# Designing a nanobody against a Nitrospinota thiamine-binding domain protein

The target is a thiamine-binding protein domain-containing protein from Nitrospinota.

Target sequence: MATFNVLIVAEFNGIAEEAEKEVFLRLEEACFERIPTLSRAWEIKLDAPDEAEAKNDAIEKFVNVCRTNPFELRMVVQSGTGLVIRRKKEFEP

Starting nanobody, numbered sequentially along the chain: QVQLQESGGGLVQPGGSLRLSCAASGTGAGIDIMGWYRQAPGKERELVASIPSPSGIKYAESVEGRFTISRDNVKNTLYLQMNSLKPEDTAMYYCRDIERNSWGQGTQVTVSS

Modelled complex:
Amino acid sequence: MATFNVLIVAEFNGIAEEAEKEVFLRLEEACFERIPTLSRAWEIKLDAPDEAEAKNDAIEKFVNVCRTNPFELRMVVQSGTGLVIRRKKEFEP
Amino acid sequence: QVQLQESGGGLVQPGGSLRLSCAASGTGAGIDIMGWYRQAPGKERELVASIPSPSGIKYAESVEGRFTISRDNVKNTLYLQMNSLKPEDTAMYYCRDIERNSWGQGTQVTVSS
Repeated sequence: MATFNVLIVAEFNGIAEEAEKEVFLRLEEACFERIPTLSRAWEIKLDAPDEAEAKNDAIEKFVNVCRTNPFELRMVVQSGTGLVIRRKKEFEP
Repeated sequence: QVQLQESGGGLVQPGGSLRLSCAASGTGAGIDIMGWYRQAPGKERELVASIPSPSGIKYAESVEGRFTISRDNVKNTLYLQMNSLKPEDTAMYYCRDIERNSWGQGTQVTVSS
């Protein structure tokens, strides 16, 4: 067993605005921490025997928490034992 | 269908302790993402603590350091150890299976001198 940081970036195509707010709240309550430098990326810390199990566990949790009225969910998922690097850069006119 | 039954609430003096339990049944493969919520009179229900894994625990700022969430996966039971209780902790406490979006009936905690 090891602790993995799992990054999820997702699209919520066709989700109603009110449903999106509820889903984002439930994601936060389920310990999916929103990455502040992006609008639709989350990180979760999970214990698993390996990286593949950590990713599968995170996907299952995320999908179940996002369940609501019909919409299309698209995701990319990556994991590691290190923290996600976060950057903000403003380019001036 | 997941059914959740809370227990362990009661009346306690400020500075006291209580341990809440939530027995889960109908879970099939067992409990997964669980949480404790509370609702004070006239207020919205708020997350107190959630536990997706042993190392991924989240606490509300107001209870961090005083409350401890834990679980027993063999017994399918969720716990909340509440220490150093304050009058502001007075609320109905609810167990939730966050993943299945199922709620218990609640257990009252009253902190009063």

Every structure and binding effect described here is computed, not measured.

## CDR2 and CDR3 around target Glu29

Q: Binder Ser50, in CDR2, hydrogen-bonds to the backbone of target Glu29. Is Ser50→His predicted to bind more strongly or more weakly than the starting design, our reference?

A: More weakly. No reliable pose emerges, perhaps because the ring cannot fit where the small hydroxyl reaches the backbone.

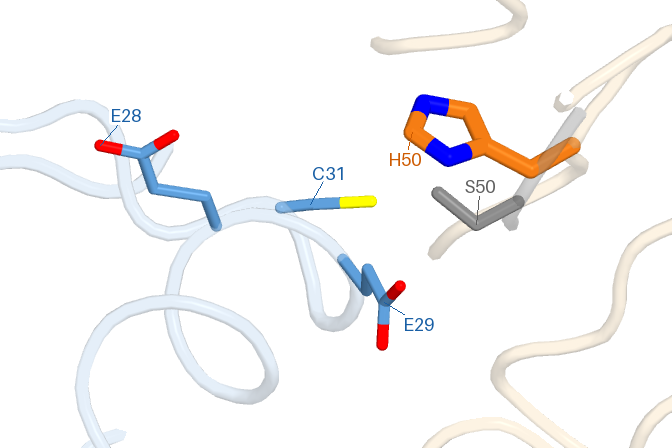
Ser50→His beside target Glu28, Glu29 and Cys31, with the old side chain gray, the new one orange and target residues blue. These views use one predicted model apiece and draw its polar contacts as dashes; the discussion ignores those that don't recur across predictions.

Q: Binder Lys58 rests on target Cys31. In CDR3, Arg96 forms a salt bridge with target Glu29 near Arg26, while Glu99, near target Glu60, packs against Lys61 and hydrogen-bonds to Asn64. Does Lys58→Asn + Arg96→Tyr + Glu99→Thr favour or disfavour predicted binding?

A: Disfavours it, leaving the pose uncertain. Losing the salt bridge may matter, but the edits cannot be judged separately.

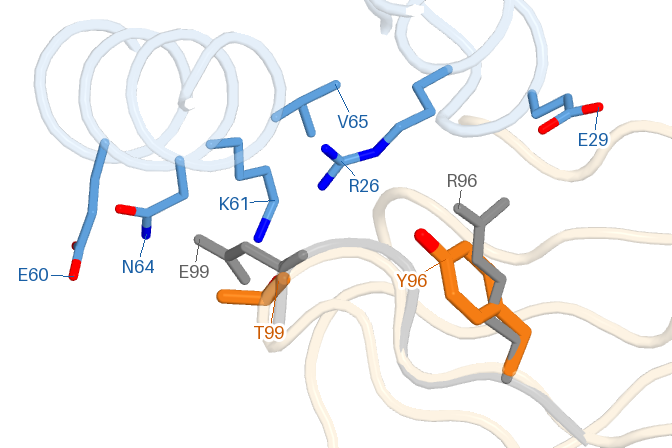
Arg96→Tyr + Glu99→Thr laid onto the reference pose, near target Arg26, Glu29, Lys61 and Asn64.

## Small contacts along the target's helices

Q: Binder Ile33, in CDR1, packs against target Ala30 and Lys61. What would you expect Ile33→Tyr to do to binding, if anything?

A: Weaken it, by prediction. The mutant has no dependable pose; tyrosine is probably too bulky here.

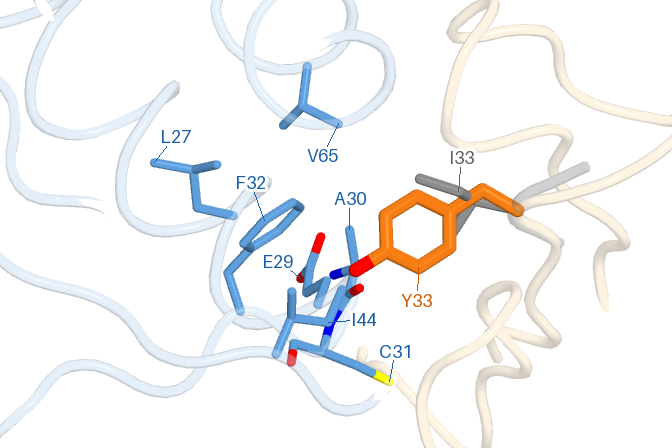
Ile33→Tyr laid onto the reference pose, near target Ala30, Cys31 and Val65.

Q: Ile33→Asp replaces the same contact with target Ala30 and Lys61. Is the modelled binding stronger or weaker?

A: Weaker, without a settled pose. Despite the nearby lysine, a carboxylate probably suits this nonpolar contact poorly.

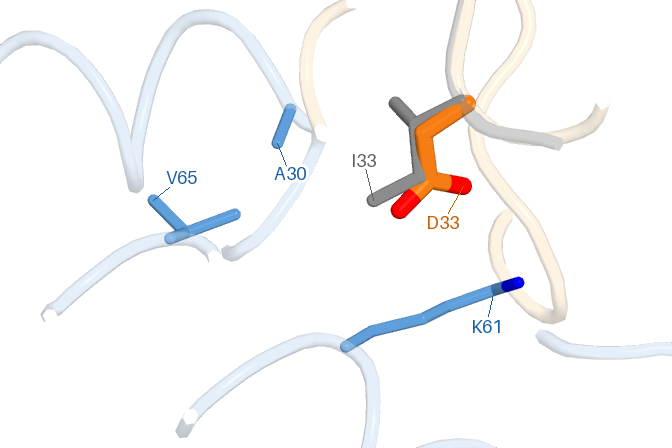
Ile33→Asp laid onto the reference pose, near target Ala30, Lys61 and Val65.

Q: Does Ser50→Gly, at the hydrogen bond to target Glu29's backbone, favour or disfavour predicted binding?

A: Disfavours it, and the placement becomes uncertain. Glycine lacks the hydroxyl, so merely being small seems insufficient.

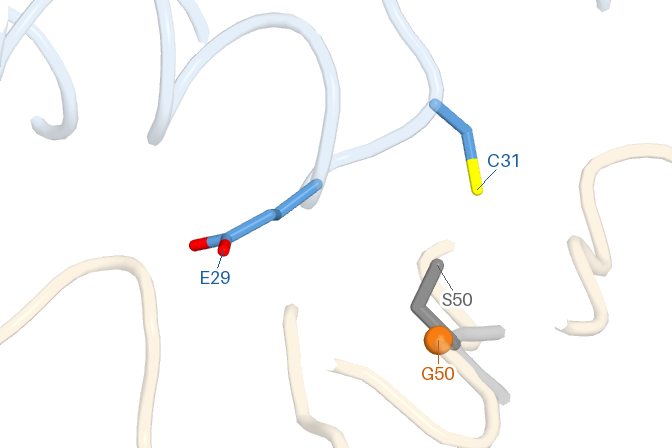
Ser50→Gly beside target Glu29 and Cys31.

Q: Binder Asp32, in CDR1, forms a salt bridge with target Lys61 and lies near Asp57. What would you expect of Asp32→Glu?

A: Much stronger predicted binding, making this the reference. Glu32 only grazes Lys61, but binder Ile31's backbone now hydrogen-bonds to that lysine, Pro54 meets target Asp47, and Ser55 bonds to target Thr3. The gain may reflect resettled loops more than glutamate's own contacts.

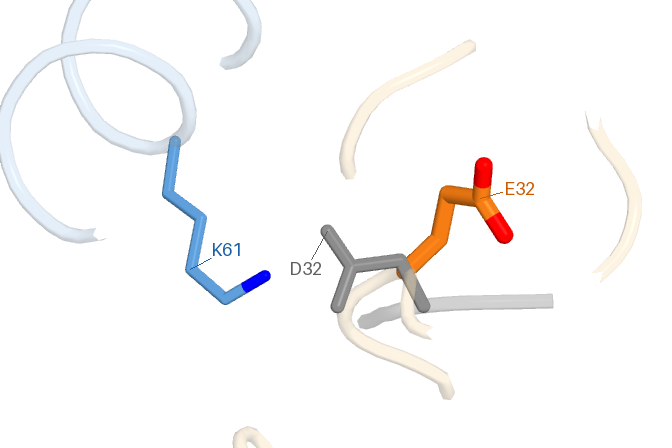
Asp32→Glu beside target Lys61.

## CDR2 along the target's strand

Q: Binder Ser55 hydrogen-bonds to target Thr3 and Asp47 and packs against Lys45. Is Ser55→Arg predicted to be stronger or weaker than the reference?

A: Far weaker, with no trustworthy pose. In this arrangement, a long cation may crowd the site and repel Lys45.

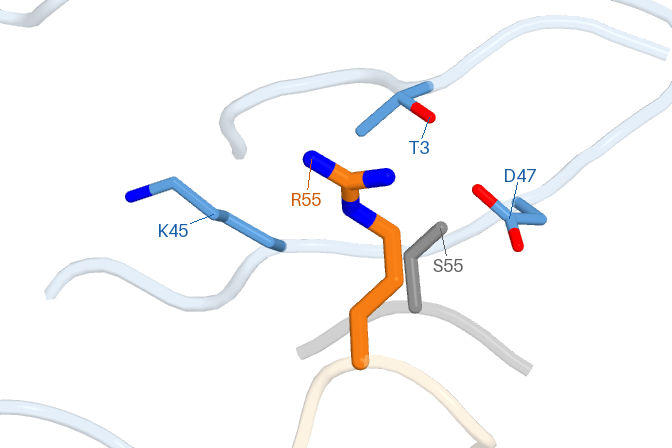
Ser55→Arg near target Thr3, Lys45 and Asp47.

Q: Binder Gly56 just brushes target Cys31 and Lys45. Does Gly56→Val favour or disfavour modelled binding?

A: Disfavours it. Val56 packs against Lys45 and binder Lys58 meets Cys31, but Ser55 loses target Thr3 and Lys45. In this loop, valine seems to displace its neighbour.

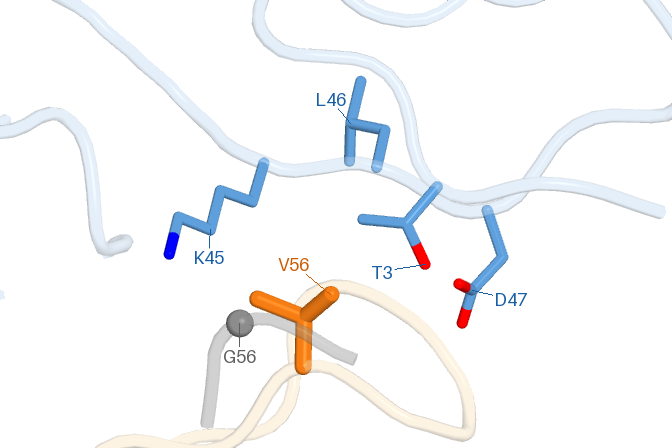
Gly56→Val near target Thr3, Lys45, Leu46 and Asp47.

Q: Binder Ser53 lies against target Leu46 and hydrogen-bonds to Asp47's backbone and side chain. What might Ser53→Leu do to binding?

A: Weaken it greatly, the prediction says, and no clear pose remains. Leucine's side chain cannot make those bonds and probably needs more room.

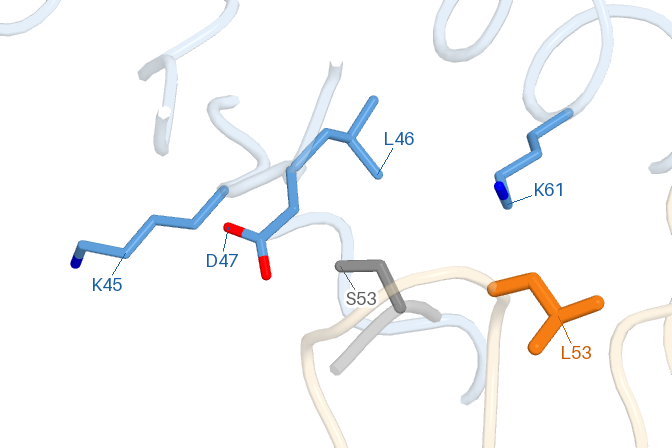
Ser53→Leu near target Lys45, Leu46, Asp47 and Lys61.

Q: Binder Gly28 has no steady target contact, Pro52 rests on target Cys31, and Gly56 skims Cys31 and Lys45. Is Gly28→Thr + Pro52→Asn + Gly56→Val a stronger or weaker predicted binder?

A: Stronger, and all three edits enter the reference. Asn52 keeps the Cys31 contact and hydrogen-bonds to target Lys61 and Ala30's backbone. Val56 now packs against target Cys31, Ile44 and Leu46, while Thr28 makes no lasting contact. CDR3 gains packing on target Arg26 and Glu29, though binder Ile31, Ser53 and Pro54 lose contacts. Replacing proline may let valine reach this hydrophobic patch, but no edit can be credited alone.

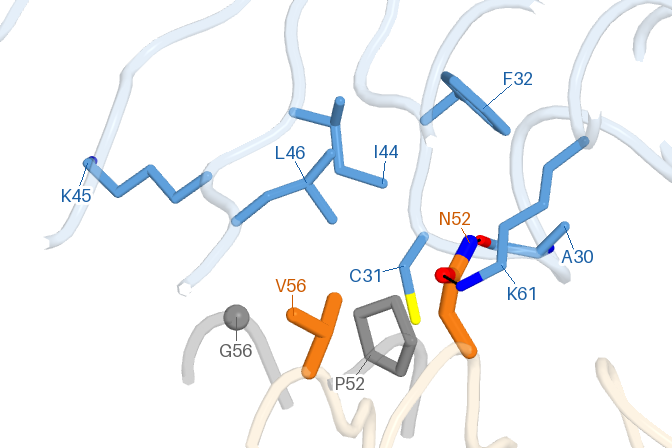
Pro52→Asn + Gly56→Val among target Ala30, Cys31, Ile44, Leu46 and Lys61.

Q: Binder Val56 sits on target Cys31, Ile44 and Leu46. Does Val56→Phe favour or disfavour predicted binding?

A: Strongly disfavours it. Phe56 lies on target Lys45 and Leu46, while binder Asn52 and Ile98 lose their hydrogen bonds to target Lys61 and Arg26, respectively. The ring seems too large for valine's niche.

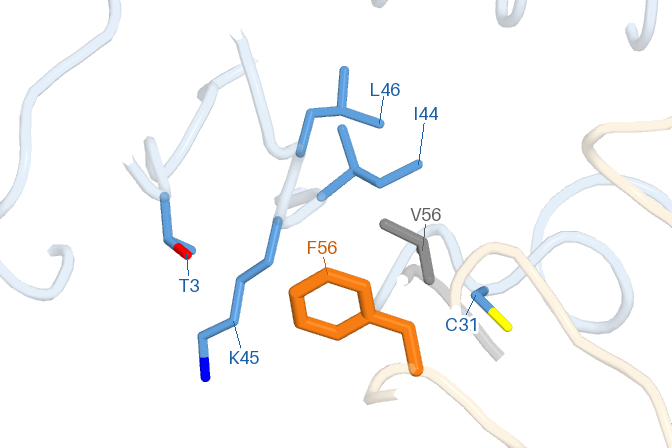
Val56→Phe near target Cys31, Ile44, Lys45 and Leu46.

## The three loops at the helical face

Q: Binder Ser55 hydrogen-bonds to target Asp47. Ile98 packs against target Arg26 and Glu29, its backbone bonding to Arg26; Asn101 touches Arg26 and bonds to target Glu22. What would you expect of Ser55→Asn + Ile98→Glu + Asn101→Gln?

A: Much weaker predicted binding, with the pose unresolved. Placing an acid beside Glu29 is a plausible cause, though not an isolated one.

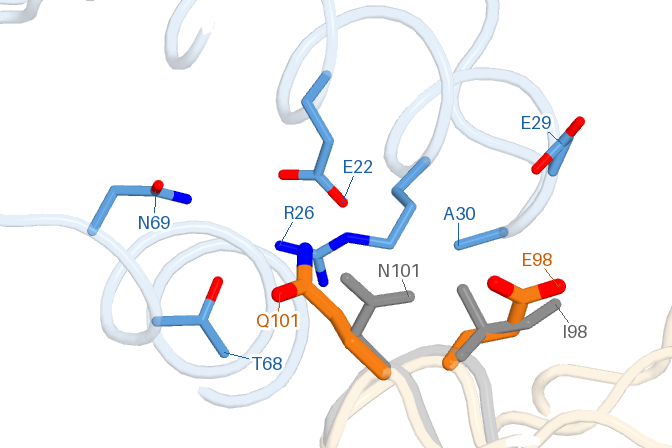
Ile98→Glu + Asn101→Gln laid onto the reference pose, near target Glu22, Arg26 and Glu29.

Q: Binder Asn52 touches target Cys31 and hydrogen-bonds to Ala30 and Lys61. Is Asn52→Gln computed to bind more strongly or more weakly?

A: More weakly. Gln52 retains only Cys31, and binder Val56 loses target Ile44 and Leu46. The extra methylene probably misplaces the amide and shifts the loop.

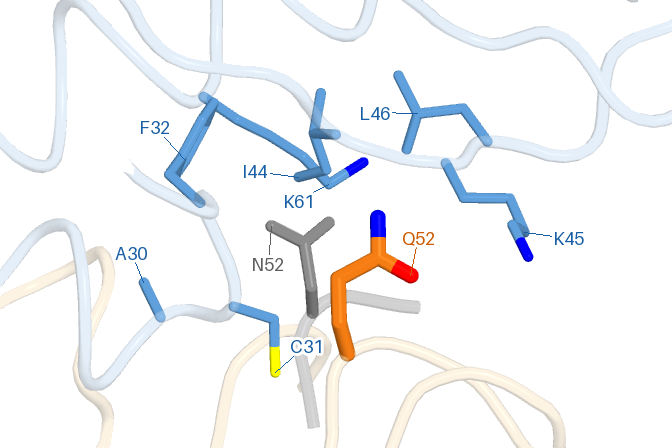
Asn52→Gln near target Ala30, Cys31, Ile44, Leu46 and Lys61.

Q: Binder Ile33 still packs against target Ala30 and Lys61. Does Ile33→Val favour or disfavour modelled binding?

A: Favours it, so Val33 joins the reference. It keeps both contacts, binder Glu99 gains packing on Lys61, and Glu32 sits near target Asp57. A smaller nonpolar group may allow closer seating, though the contacts explain little.

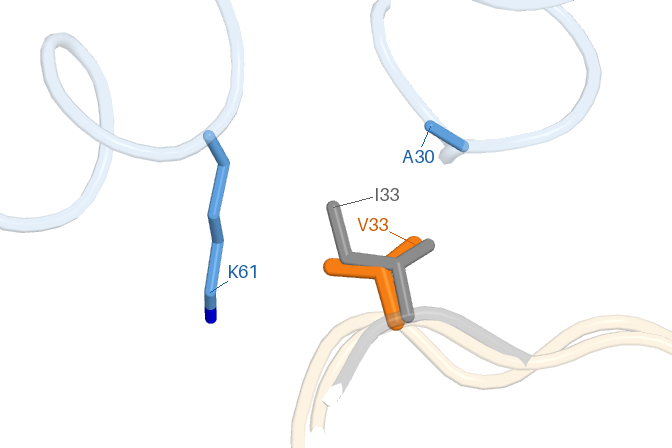
Ile33→Val beside target Ala30 and Lys61.

Q: Binder Ile98 covers target Arg26, Glu29 and Ala30, with a backbone bond to Arg26. What might Ile98→Arg do to binding?

A: Weaken it sharply, by prediction; no convincing pose is found. Arginine probably spoils the snug packing and repels Arg26.

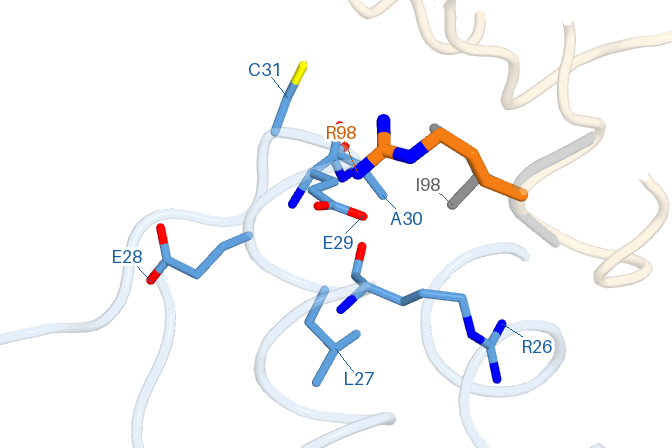
Ile98→Arg laid onto the reference pose, near target Arg26, Glu29 and Ala30.

Q: Binder Ser50 still bonds to target Glu29's backbone. Is Ser50→Arg a stronger or weaker predicted binder?

A: Far weaker. Arg50 keeps that bond and touches target Cys31, but the pose shifts. Despite new hydrogen bonds elsewhere, binder Glu32 loses its salt bridge with target Lys61. Bulk probably forces the move.

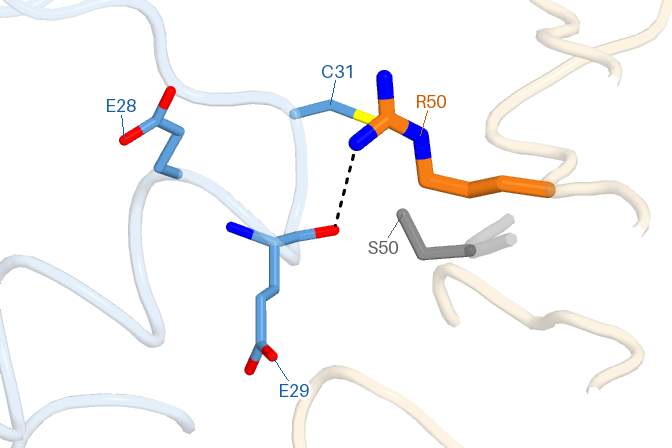
Ser50→Arg beside target Glu28, Glu29 and Cys31.

## Around target Asp47 and Lys61

Q: Binder Ser55 now contacts only target Asp47, through a hydrogen bond. In this reference, does Ser55→Arg favour or disfavour predicted binding?

A: Neither, it seems, so serine stays. Arg55 substitutes a salt bridge with Asp47. No longer wedged against target Thr3 and Lys45, the position probably has room it earlier lacked.

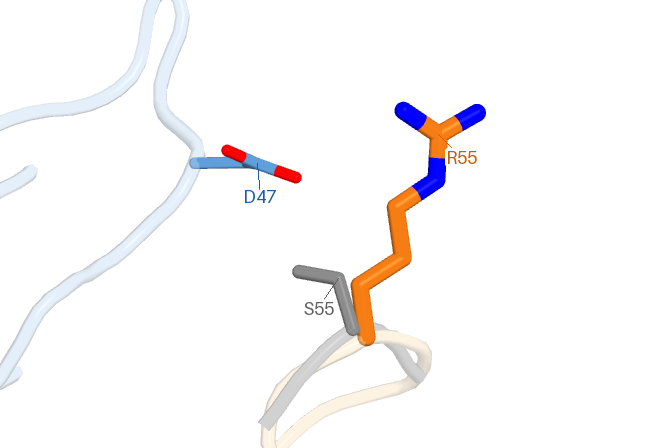
Ser55→Arg beside target Asp47.

Q: Binder Glu32 packs against target Lys61 and forms a salt bridge with it, near Asp57. What would you expect Glu32→Asp to do, if anything?

A: Probably nothing: predicted binding is about level, and glutamate stays. Asp32 keeps the salt bridge, so glutamate's earlier advantage apparently depended on the surrounding loops.

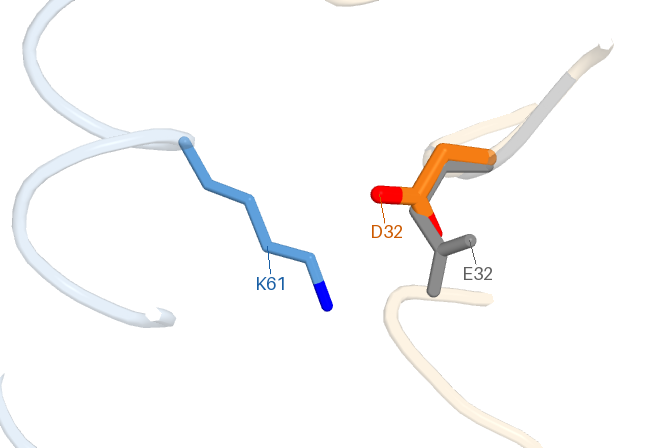
Glu32→Asp beside target Lys61.

Q: Binder Ser53 grazes target Lys61, Ser55 bonds to target Asp47, and Glu99 packs against target Lys61 and Asn64, hydrogen-bonding to the latter. Is Ser53→Thr + Ser55→Arg + Glu99→Asp predicted to be stronger or weaker?

A: Far weaker. Thr53 makes only glancing contacts, and Arg55 pairs with Asp47. Asp99 gains a backbone bond to target Arg26 but loses Lys61 and the Asn64 hydrogen bond. Since Ser55→Arg alone is neutral here, suspicion falls on the other edits, particularly the shortened acid.

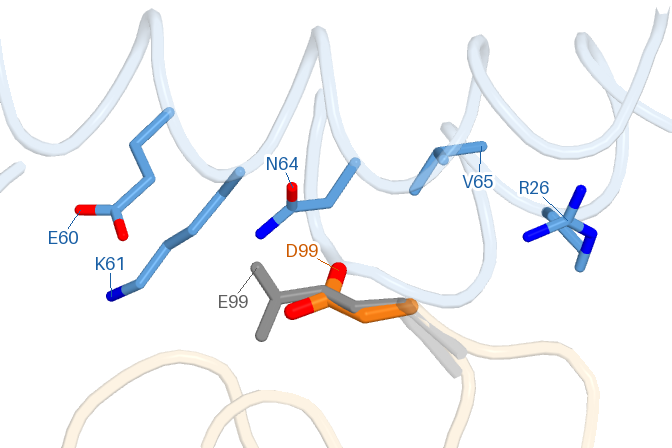
Glu99→Asp near target Arg26, Glu60, Lys61 and Asn64.

## The whole interface

The best design carries Gly28→Thr + Asp32→Glu + Ile33→Val + Pro52→Asn + Gly56→Val. It has a confidently modelled interface and is predicted to bind far better than the start.

Final sequence: QVQLQESGGGLVQPGGSLRLSCAASGTTAGIEVMGWYRQAPGKERELVASINSPSVIKYAESVEGRFTISRDNVKNTLYLQMNSLKPEDTAMYYCRDIERNSWGQGTQVTVSS

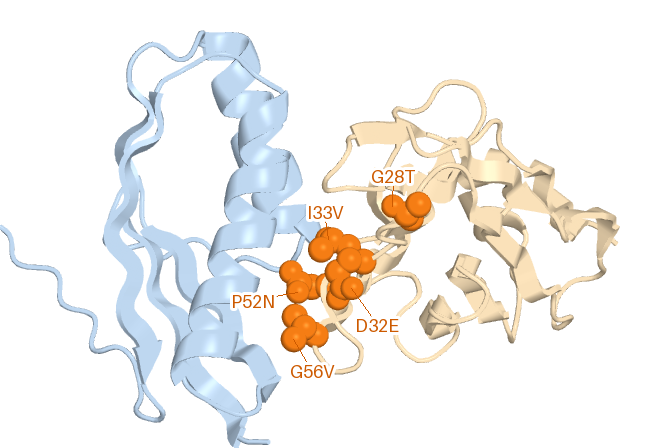
The final complex, with the target pale blue, the binder pale orange and side chains that differ from the start as orange spheres.

The predictions favour a close fit around target Glu29, Ala30, Cys31 and Lys61. Glu29 is held by binder Tyr37, Leu47, Arg96 and the small hydroxyl of Ser50. Lys61 is met by either acid at binder position 32, a short amide at 52 and Glu99, which also reaches target Asn64. Compact hydrophobic side chains suit binder positions 33 and 98 and, alongside Asn52, position 56, facing target Cys31, Ile44 and Leu46. At the edge, serine or arginine at 55 can engage target Asp47 in the final arrangement.

The predictions discourage bulk at binder positions 33, 50, 53 and 56, charge at 33 or 98, removing the hydroxyl at 50, and lengthening Asn52. They also suggest judging each edit with its neighbours, since the same side chain can fare differently once a loop moves.